# A minibinder against a bacterial molybdenum cofactor carrier

The target is a bacterial molybdenum cofactor carrier.

Target sequence: MPPDLNLPVQQIVSGGQTGVDRAALDVALAAGIPCGGWCPAGRRAEDGPISSRYPLRETEEFAYDVRTRRNIQDSDGTLIFSTQPLTGGTALTRKLAREIGKPLLIIEPTGLFLSQLIEQWLKDHKIRVLNVAGPRESTSPGIARQTRTILQQLWPAH

Starting binder: MKDLSKSEKLKLLQKLFIRAVMKYLDKNDIEYVSSEALEKYLIAFANKYGIDIDNAKEFEELLKQ

Folding the sequences together gives this model.
């Protein structure tokens, strides 16, 4: 069943890392949805500098934590794709989203009806700018593909 | 609603299930949704409405009919 195309999201942001972050940006670009977000100084990511095709802004810091906080602050809510327990930067995202007090949803990237659940969450919280976060590809091999599959149901490619 | 086909009833049940899940998360201040918990909730929810399934895949297959 195709998702309801009348979604409130106007922009998808992430930190540009491999895995969940990159998948969210790839889906947005393919669907023609505005995307962006903050990345570390030098466009730092585990697979080297993030390609300029991703319209990200650099923070002043090489550390990942500043860009993570800014992406939460600049968004209306955060969607995390991850299994438990959350570790590393994904755990930090959860911590910061709770501290800042913005809507947060954590979804295991497998199962049924995930796109419908996300759709309802987006509508209920009137999310216009969506921050997407989760583990990098090296930590959870296959996570980018899983994330892409789910998000493509909400935002199909042109 | 009384004259809905089986497929239309299942689609409505799916919508009701999703809203019930969202209400539960909001009421209990829960941010995490595991695949296992979601499947358990779906099975219980469907059975409450007379749809006898053992797993979420059975529900999805019924929706395709």
């Amino acid at each position: 069943m195709p998702p309801d195309l009348n979604l409130p999201v106007q922009q998808i942001v992430s930190g540009g890392q491999t895995g969940v972050d990159r998948a969210a940006l790839d889906v947005a670009l393919a669907a023609g949805i505005p995307c962006g977000g903050w990345c570390p100084a030098g466009r730092r990511a585990e697979d080297g500098p993030i390609s300029s095709r991703y319209p990200l802004r650099e923070t002043e810091e090489f550390a990942y934590d500043v860009r993570t906080r800014r992406n939460i602050q600049d968004s209306d809510g955060t969607l995390i794709f991850s299994t438990q327990p959350l570790t590393g930067g994904t755990a930090l995202t959860r911590k910061l989203a709770r501290e800042i007090g913005k809507p947060l949803l954590i979804i295991e990237p497998t199962g049924l009806f995930l796109s419908q659940l996300i759709e309802q969450w987006l509508k209920d919280h009137k999310i216009r700018v969506l921050n997407v976060a989760g583990p990098r590809e090296s930590t959870s091999p296959g996570i980018a593909r899983q994330t892409r599959t789910i998000l493509q149901q909400l935002w199909p490619a042109h | 609603m009384k004259d809905l086909s089986k497929s239309e009833k299942l689609k409505l049940l799916q919508k009701l299930f999703i809203r019930a899940v969202m209400k539960y998360l909001d009421k209990n201040d829960i941010e995490y949704v595991s695949s296992e918990a979601l499947e358990k909730y779906l099975i219980a929810f469907a059975n409450k409405y007379g749809i006898d399934i053992d797993n979420a895949k059975e529900f999805e297959e019924l929706l395709k009919q």

All structures and effects on binding here are computed, and none has been tested experimentally.

## The helix faces and the connecting loop

The first candidate puts aspartate in place of the binder's Leu25, alanine in place of Leu42 and tyrosine in place of Phe59. The predicted effect on binding, judged against the start, is a large reduction. Ala42 and Tyr59 still meet the target's Phe113, but position 25 loses its light touch on target Leu105, and binder Val21 leaves target Leu117. Shrinking one leucine and replacing another with a charge may loosen the hydrophobic packing. The start remains the running best.

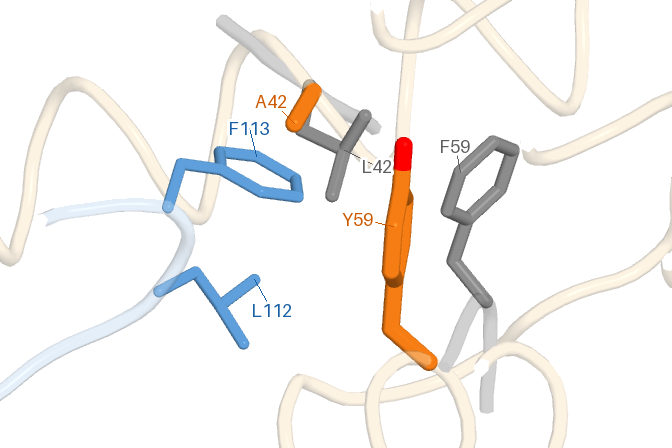
Tyrosine in place of Phe59 and alanine in place of Leu42 near target Leu112 and Phe113, with old side chains gray, new ones orange and target residues blue. Here and below, any dashes link polar atoms that lie close in one sampled model; some don't hold up in repeat predictions, and the text doesn't count them.

Given tryptophan in place of Glu31, tyrosine in place of Ser35 and valine in place of Lys57, predicted binding stays about level. Trp31, in the binder's loop, gives up salt bridges to target Arg94 and Arg98 but keeps the backbone hydrogen bond to target Ile106. Tyr35 likewise keeps its backbone bond to target Glu108 while trading serine's other hydrogen bonds for packing. The surviving backbone bonds may explain the tolerance. The swaps are not kept.

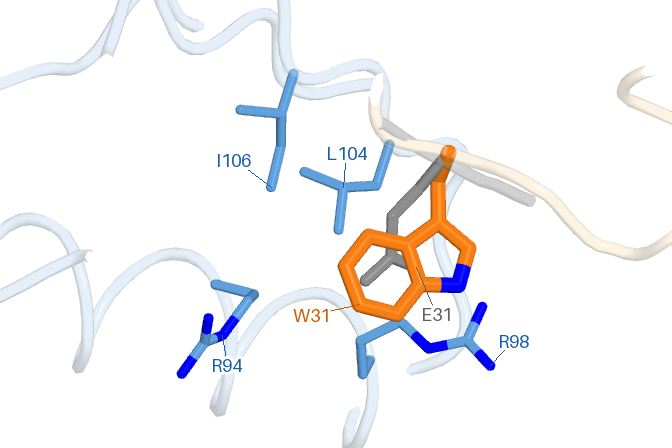
Tryptophan in place of Glu31, with target Arg94, Arg98, Leu104 and Ile106.

With asparagine in place of Val33, phenylalanine in place of Leu38 and leucine in place of Ala56, modeled affinity probably sinks far below the running best. The original residues only graze the target, Val33 at its Ile106 and the others at its Leu112. The candidate cannot be placed reliably, so its contacts offer no explanation.

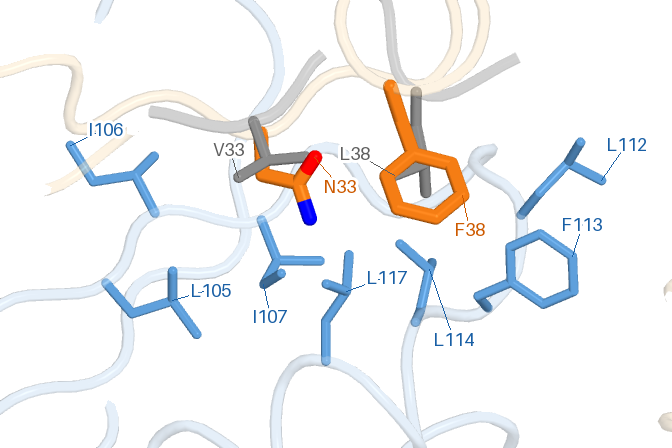
Asparagine in place of Val33 and phenylalanine in place of Leu38, near target Ile106, Leu112 and Leu117.

The computed effect of glutamate in place of Phe17, histidine in place of Met22 and asparagine in place of Tyr32 is a large reduction in binding, with no dependable bound structure. In the running best, Met22 lies against target Leu117, Gln120 and Trp121, and Tyr32 covers target Gln84, Ile106 and Glu108. Each swap removes hydrophobic surface, a plausible shared cause.

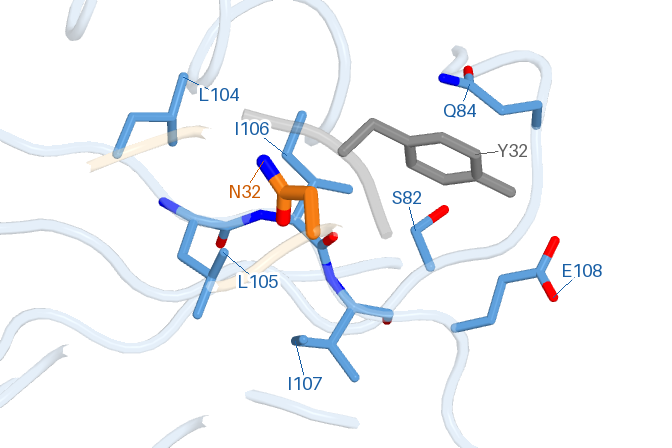
Asparagine in place of Tyr32, overlaid on the earlier pose beside target Gln84, Ile106 and Glu108.

## Helix 1 and the loop facing the target's arginines

Given leucine in place of Phe17, lysine in place of Met22 and methionine in place of Asp26, predicted binding drops sharply. Leu17 gains contact with target Phe113 and Gln116, and Met26 removes a like charge near target Asp124. Lys22, however, loses target Leu117 and Trp121, and binder Ile18 also leaves Leu117. A charge where methionine covered hydrophobic side chains is a likely culprit, though it is not tested alone.

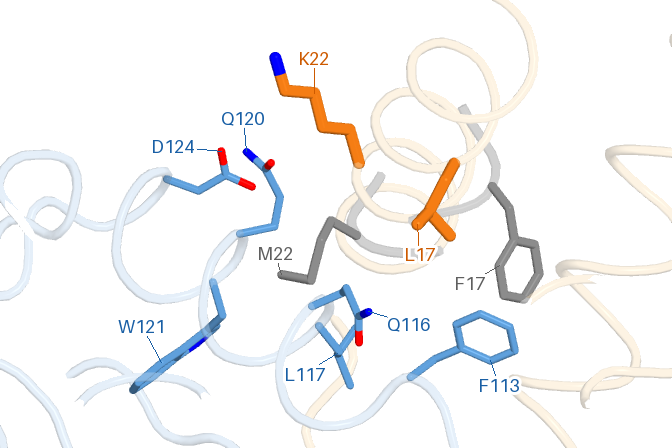
Lysine in place of Met22 and leucine in place of Phe17, with target Phe113, Leu117, Gln120 and Trp121.

With glycine in place of Phe17, methionine in place of Glu31 and arginine in place of Glu36, modeled affinity probably stays level with the running best, which is still the start. Met31 loses the salt bridges but holds the backbone bond to target Ile106, while binder Asp29 picks up target Arg98, perhaps in compensation. Neither Gly17 nor Arg36 makes lasting contact.

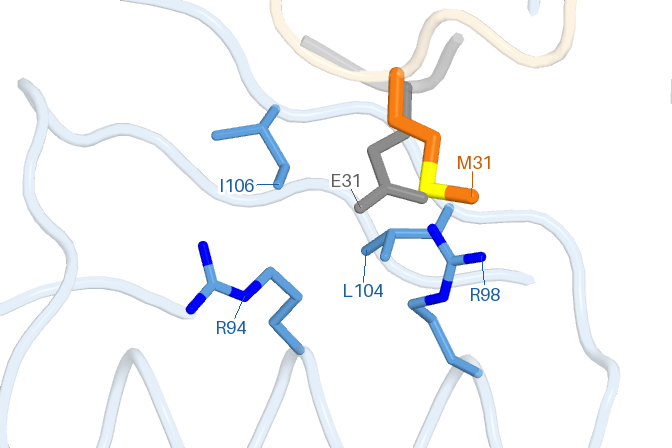
Methionine in place of Glu31, with target Arg94, Arg98, Leu104 and Ile106.

The predicted effect of aspartate in place of Glu31, glutamate in place of Tyr32 and tyrosine in place of Glu60 is an improvement in binding. Asp31 keeps a salt bridge to target Arg98, while Glu32 pairs with target Arg94 and Arg98 and hydrogen-bonds to target Gln84. On helix 3, Tyr60 extends the contact with target Leu112 to neighboring Phe113, a surface that should suit a ring better than a carboxylate. Either region could supply the gain, and all three swaps are carried forward.

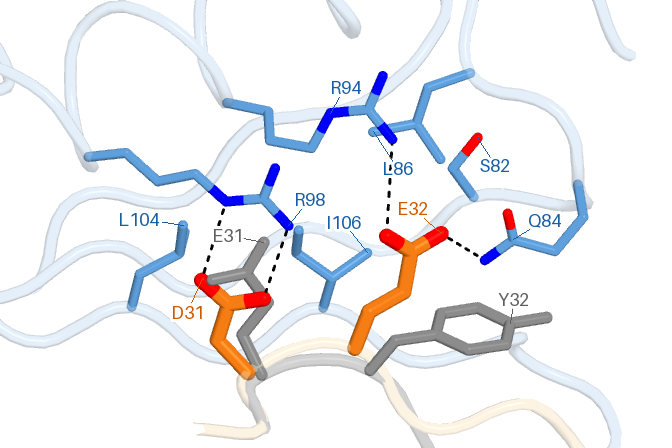
Aspartate in place of Glu31 and glutamate in place of Tyr32, with target Gln84, Arg94, Arg98 and Ile106.

Given arginine in place of Val21, aspartate in place of Glu32 and glutamine in place of Ala56, predicted binding drops steeply, and no trustworthy complex emerges. Val21 had rested on target Leu117, an awkward site for a long, charged side chain. Aspartate may also be too short to reproduce Glu32's polar contacts.

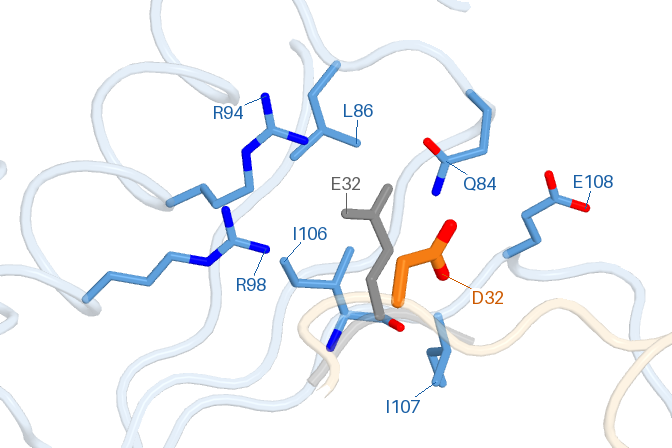
Aspartate in place of Glu32, overlaid on the earlier pose near target Gln84, Arg94 and Arg98.

## The edge of helix 1 and the entry to helix 2

With arginine in place of Gln14, lysine in place of Arg19 and valine in place of Ser35, modeled affinity probably stays level with the running best. Arg14 keeps target Phe113 but loses Gln116, and Lys19 settles against target Gln120. Val35 lacks serine's hydroxyl yet preserves the backbone bond to target Glu108. Small gains and losses may cancel, and nothing is kept.

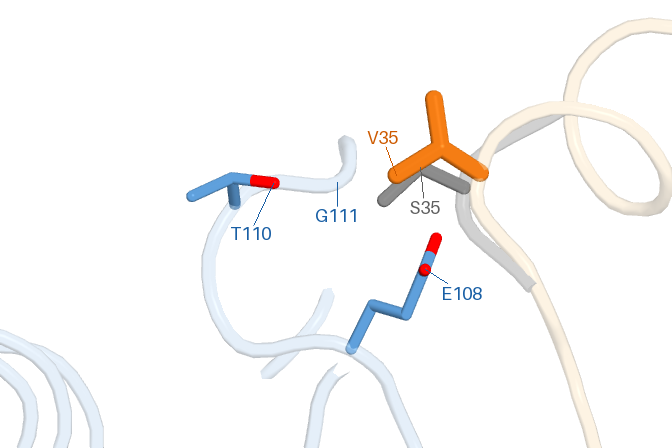
Valine in place of Ser35, with target Glu108, Thr110 and Gly111.

The computed effect on binding of arginine in place of Gln14 and lysine in place of Arg19, now with threonine in place of Ser34, is roughly neutral. Arg14 meets target Phe113 and Gln116 as glutamine did, Lys19 only brushes target Gln120, and Thr34 leans more fully on target Glu108. The interface changes little, and the running best stands.

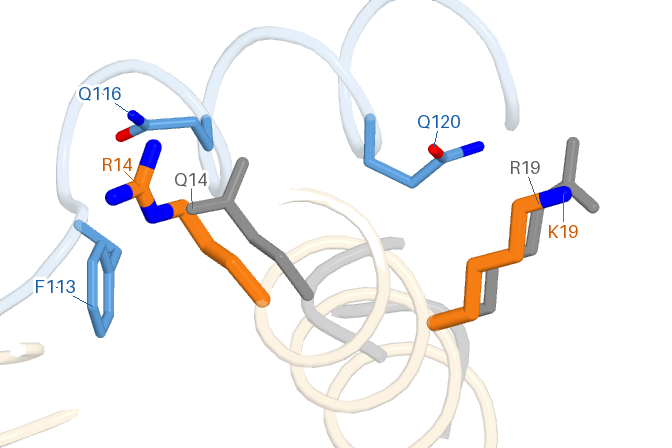
Arginine in place of Gln14 and lysine in place of Arg19, with target Phe113, Gln116 and Gln120.

Given arginine in place of Gln14, serine in place of Phe17 and aspartate in place of Ser34, predicted binding drops a long way. Ser17 loses target Phe113, and binder Ser35 loses hydrogen bonds to target Glu108 and Thr110. Since Arg14 and even Gly17 appear in earlier neutral candidates, suspicion falls on Asp34, whose charge could repel Glu108.

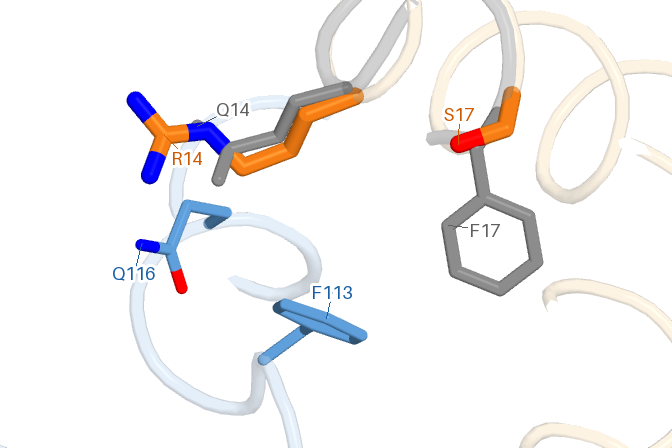
Arginine in place of Gln14 and serine in place of Phe17, with target Phe113 and Gln116.

## The middle of the loop and its flanking helices

With glutamine in place of both Glu32 and Val33, and leucine in place of Ala56, modeled affinity probably sinks far below the running best. No reliable placement is found. Glutamine cannot reproduce Glu32's salt bridges, and losing valine, which favors extended backbone, may unsettle position 33's pairing with target Ile106. Both candidates with a polar residue at 33 fare badly, but both also carry Leu56.

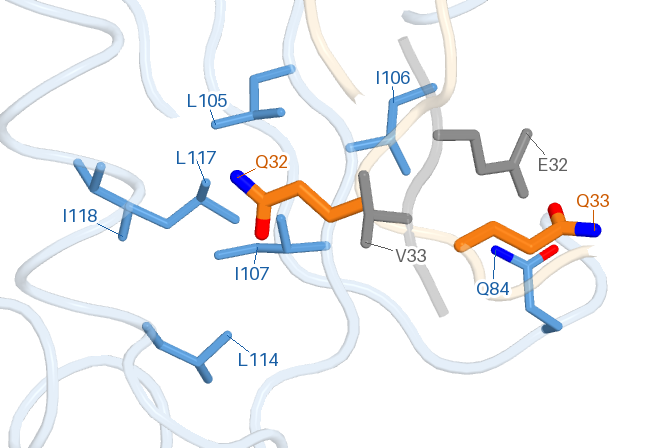
Glutamine in place of Glu32 and Val33, overlaid on the earlier pose near target Gln84, Ile106 and Ile107.

The predicted effect of leucine in place of Phe17, methionine in place of Glu32 and isoleucine in place of Leu42 is an improvement in binding. Leu17 and Ile42 both stay on target Phe113. Met32 surrenders the salt bridges and lies across target Gln84, Ile106 and Glu108, while binder Asp29 gains a bridge to target Arg98 and binder Asp31 adds target Arg94 and Ile106. The loop seems to divide the work better, with methionine covering the strand and the aspartates meeting the charges. All three swaps join the running best.

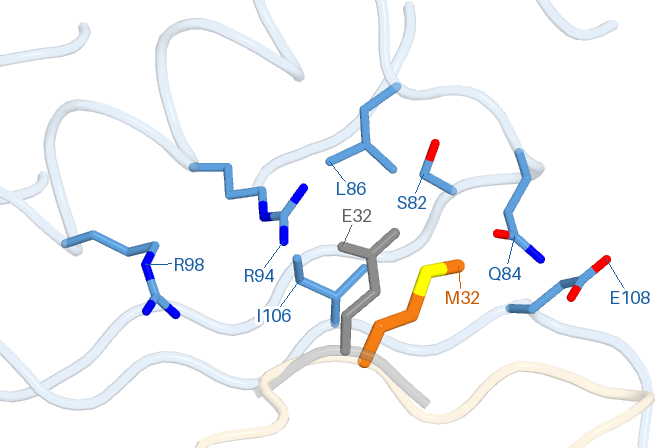
Methionine in place of Glu32, with target Gln84, Arg94, Arg98, Ile106 and Glu108.

Given glutamate in place of Met32, valine in place of Ser35 and serine in place of Ala37, predicted binding drops sharply. Glu32 reclaims the target's arginines, and binder Asp29 and Asp31 lose their new contacts. Val35 forfeits hydrogen bonds to target Thr110, and position 37 stays off the interface. Val35 was tolerated earlier, which suggests that competition among the loop's acids is the greater problem.

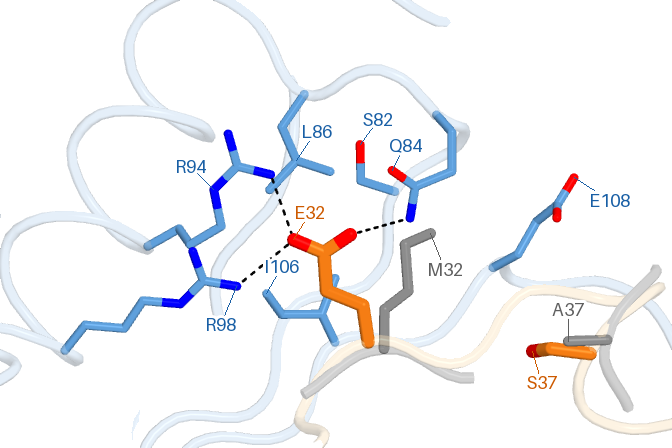
Glutamate in place of Met32 and serine in place of Ala37, with target Gln84, Arg94, Arg98 and Ile106.

With arginine in place of Gln14, lysine in place of Arg19 and threonine in place of Ser34, modeled affinity probably sinks below the running best. Arg14 keeps target Phe113 and Lys19 gains contact with target Gln120, but binder Met32 and Ser35 no longer press against target Glu108. The same swaps were neutral before, so their cost may come from disturbing the revised loop.

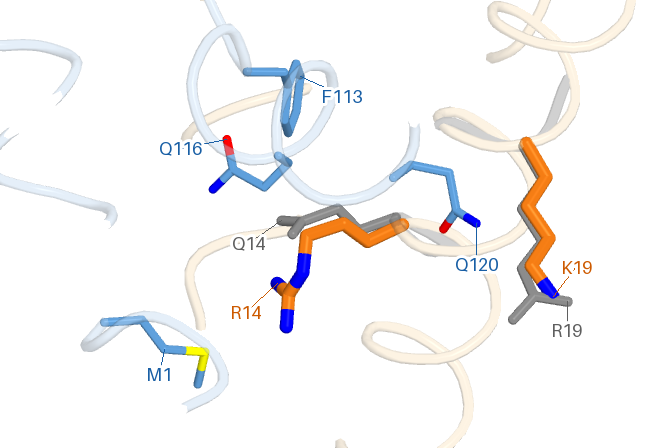
Arginine in place of Gln14 and lysine in place of Arg19, beside target Phe113, Gln116 and Gln120.

The computed effect of phenylalanine in place of Leu17, valine in place of Met22 and glutamate in place of Met32 is a large reduction in binding. Phe17 does not hold target Phe113, and the shorter Val22 misses target Leu117 and Trp121. Glu32 again takes the arginines as binder Asp29 and Asp31 lose contacts. Both helix and loop may contribute to the loss.

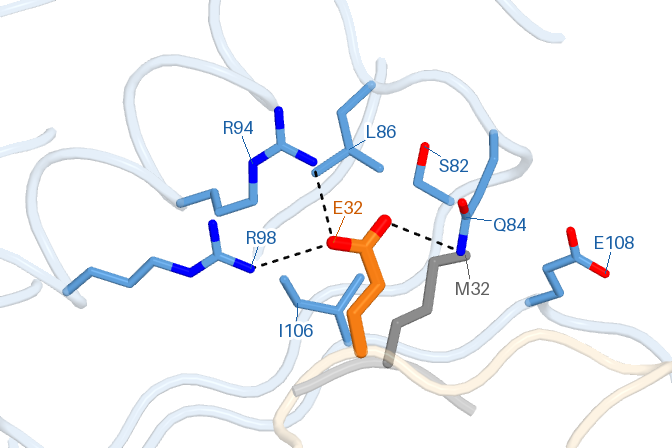
Glutamate in place of Met32, with target Gln84, Arg94, Arg98 and Ile106.

Given phenylalanine in place of Leu25 and arginine in place of both Leu38 and Ala56, predicted binding drops steeply. Phe25 and Arg56 find no stable partner on the target. Arg38 stays against target Leu117 and adds hydrogen bonds to the target backbone at Glu108, Thr110 and Leu112. Yet binder Ser35 loses its bonds to Thr110, and binder Tyr60 leaves target Phe113. Accommodating the bulky charge may cost more than the new bonds return.

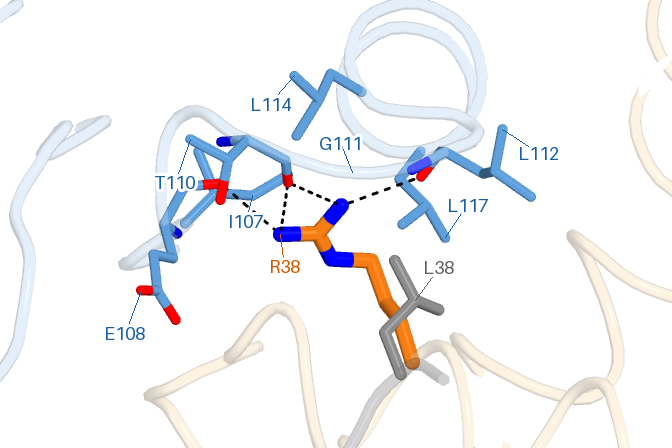
Arginine in place of Leu38, with target Glu108, Thr110, Leu112 and Leu117.

## The interface as a whole

The best design overall combines Leu17, Asp31, Met32, Ile42 and Tyr60, and is predicted to bind far better than the start, in a confidently modeled complex.

Final binder: MKDLSKSEKLKLLQKLLIRAVMKYLDKNDIDMVSSEALEKYIIAFANKYGIDIDNAKEFYELLKQ

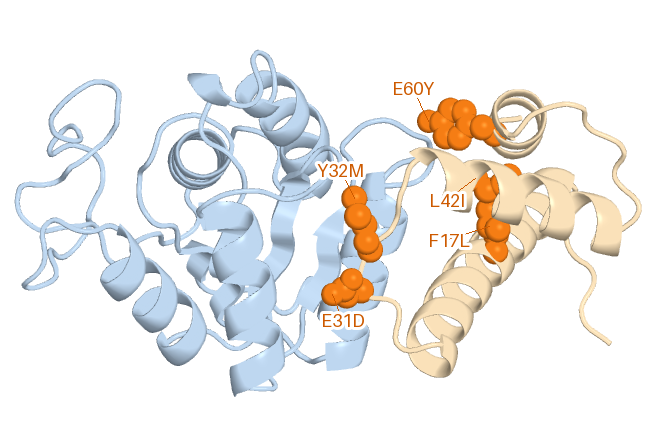
The final complex, with the target pale blue, the binder pale orange and side chains that differ from the start shown as orange spheres.

The predictions favor hydrophobic cover for the target's Leu112, Phe113, Leu117 and Trp121. Binder Leu17, Ile18, Ile42, Tyr60 and Leu63 gather around Phe113, with the tyrosine also reaching Leu112, while binder Ile18, Val21, Met22 and Leu38 cover Leu117. Position 22 appears to need a long, nonpolar side chain that extends to Trp121.

Along the target's strand at Ile106, they favor backbone pairing through binder positions 31 and 33, with valine at 33 and methionine between them. Aspartates at 29 and 31 meet the target's arginines, although position 31 tolerates uncharged residues in the starting design. Binder Ser35 ties the start of helix 2 to target Glu108 and Thr110, but also tolerates some substitution.

They disfavor charges at binder positions 21, 22, 25 and 38, polar residues at 33, aspartate at 34 and a return to glutamate at 32. Because the swaps come in groups, each preference is an inference. The broad lesson is to avoid adding a salt bridge or hydrogen bond that displaces contacts its neighbors already make.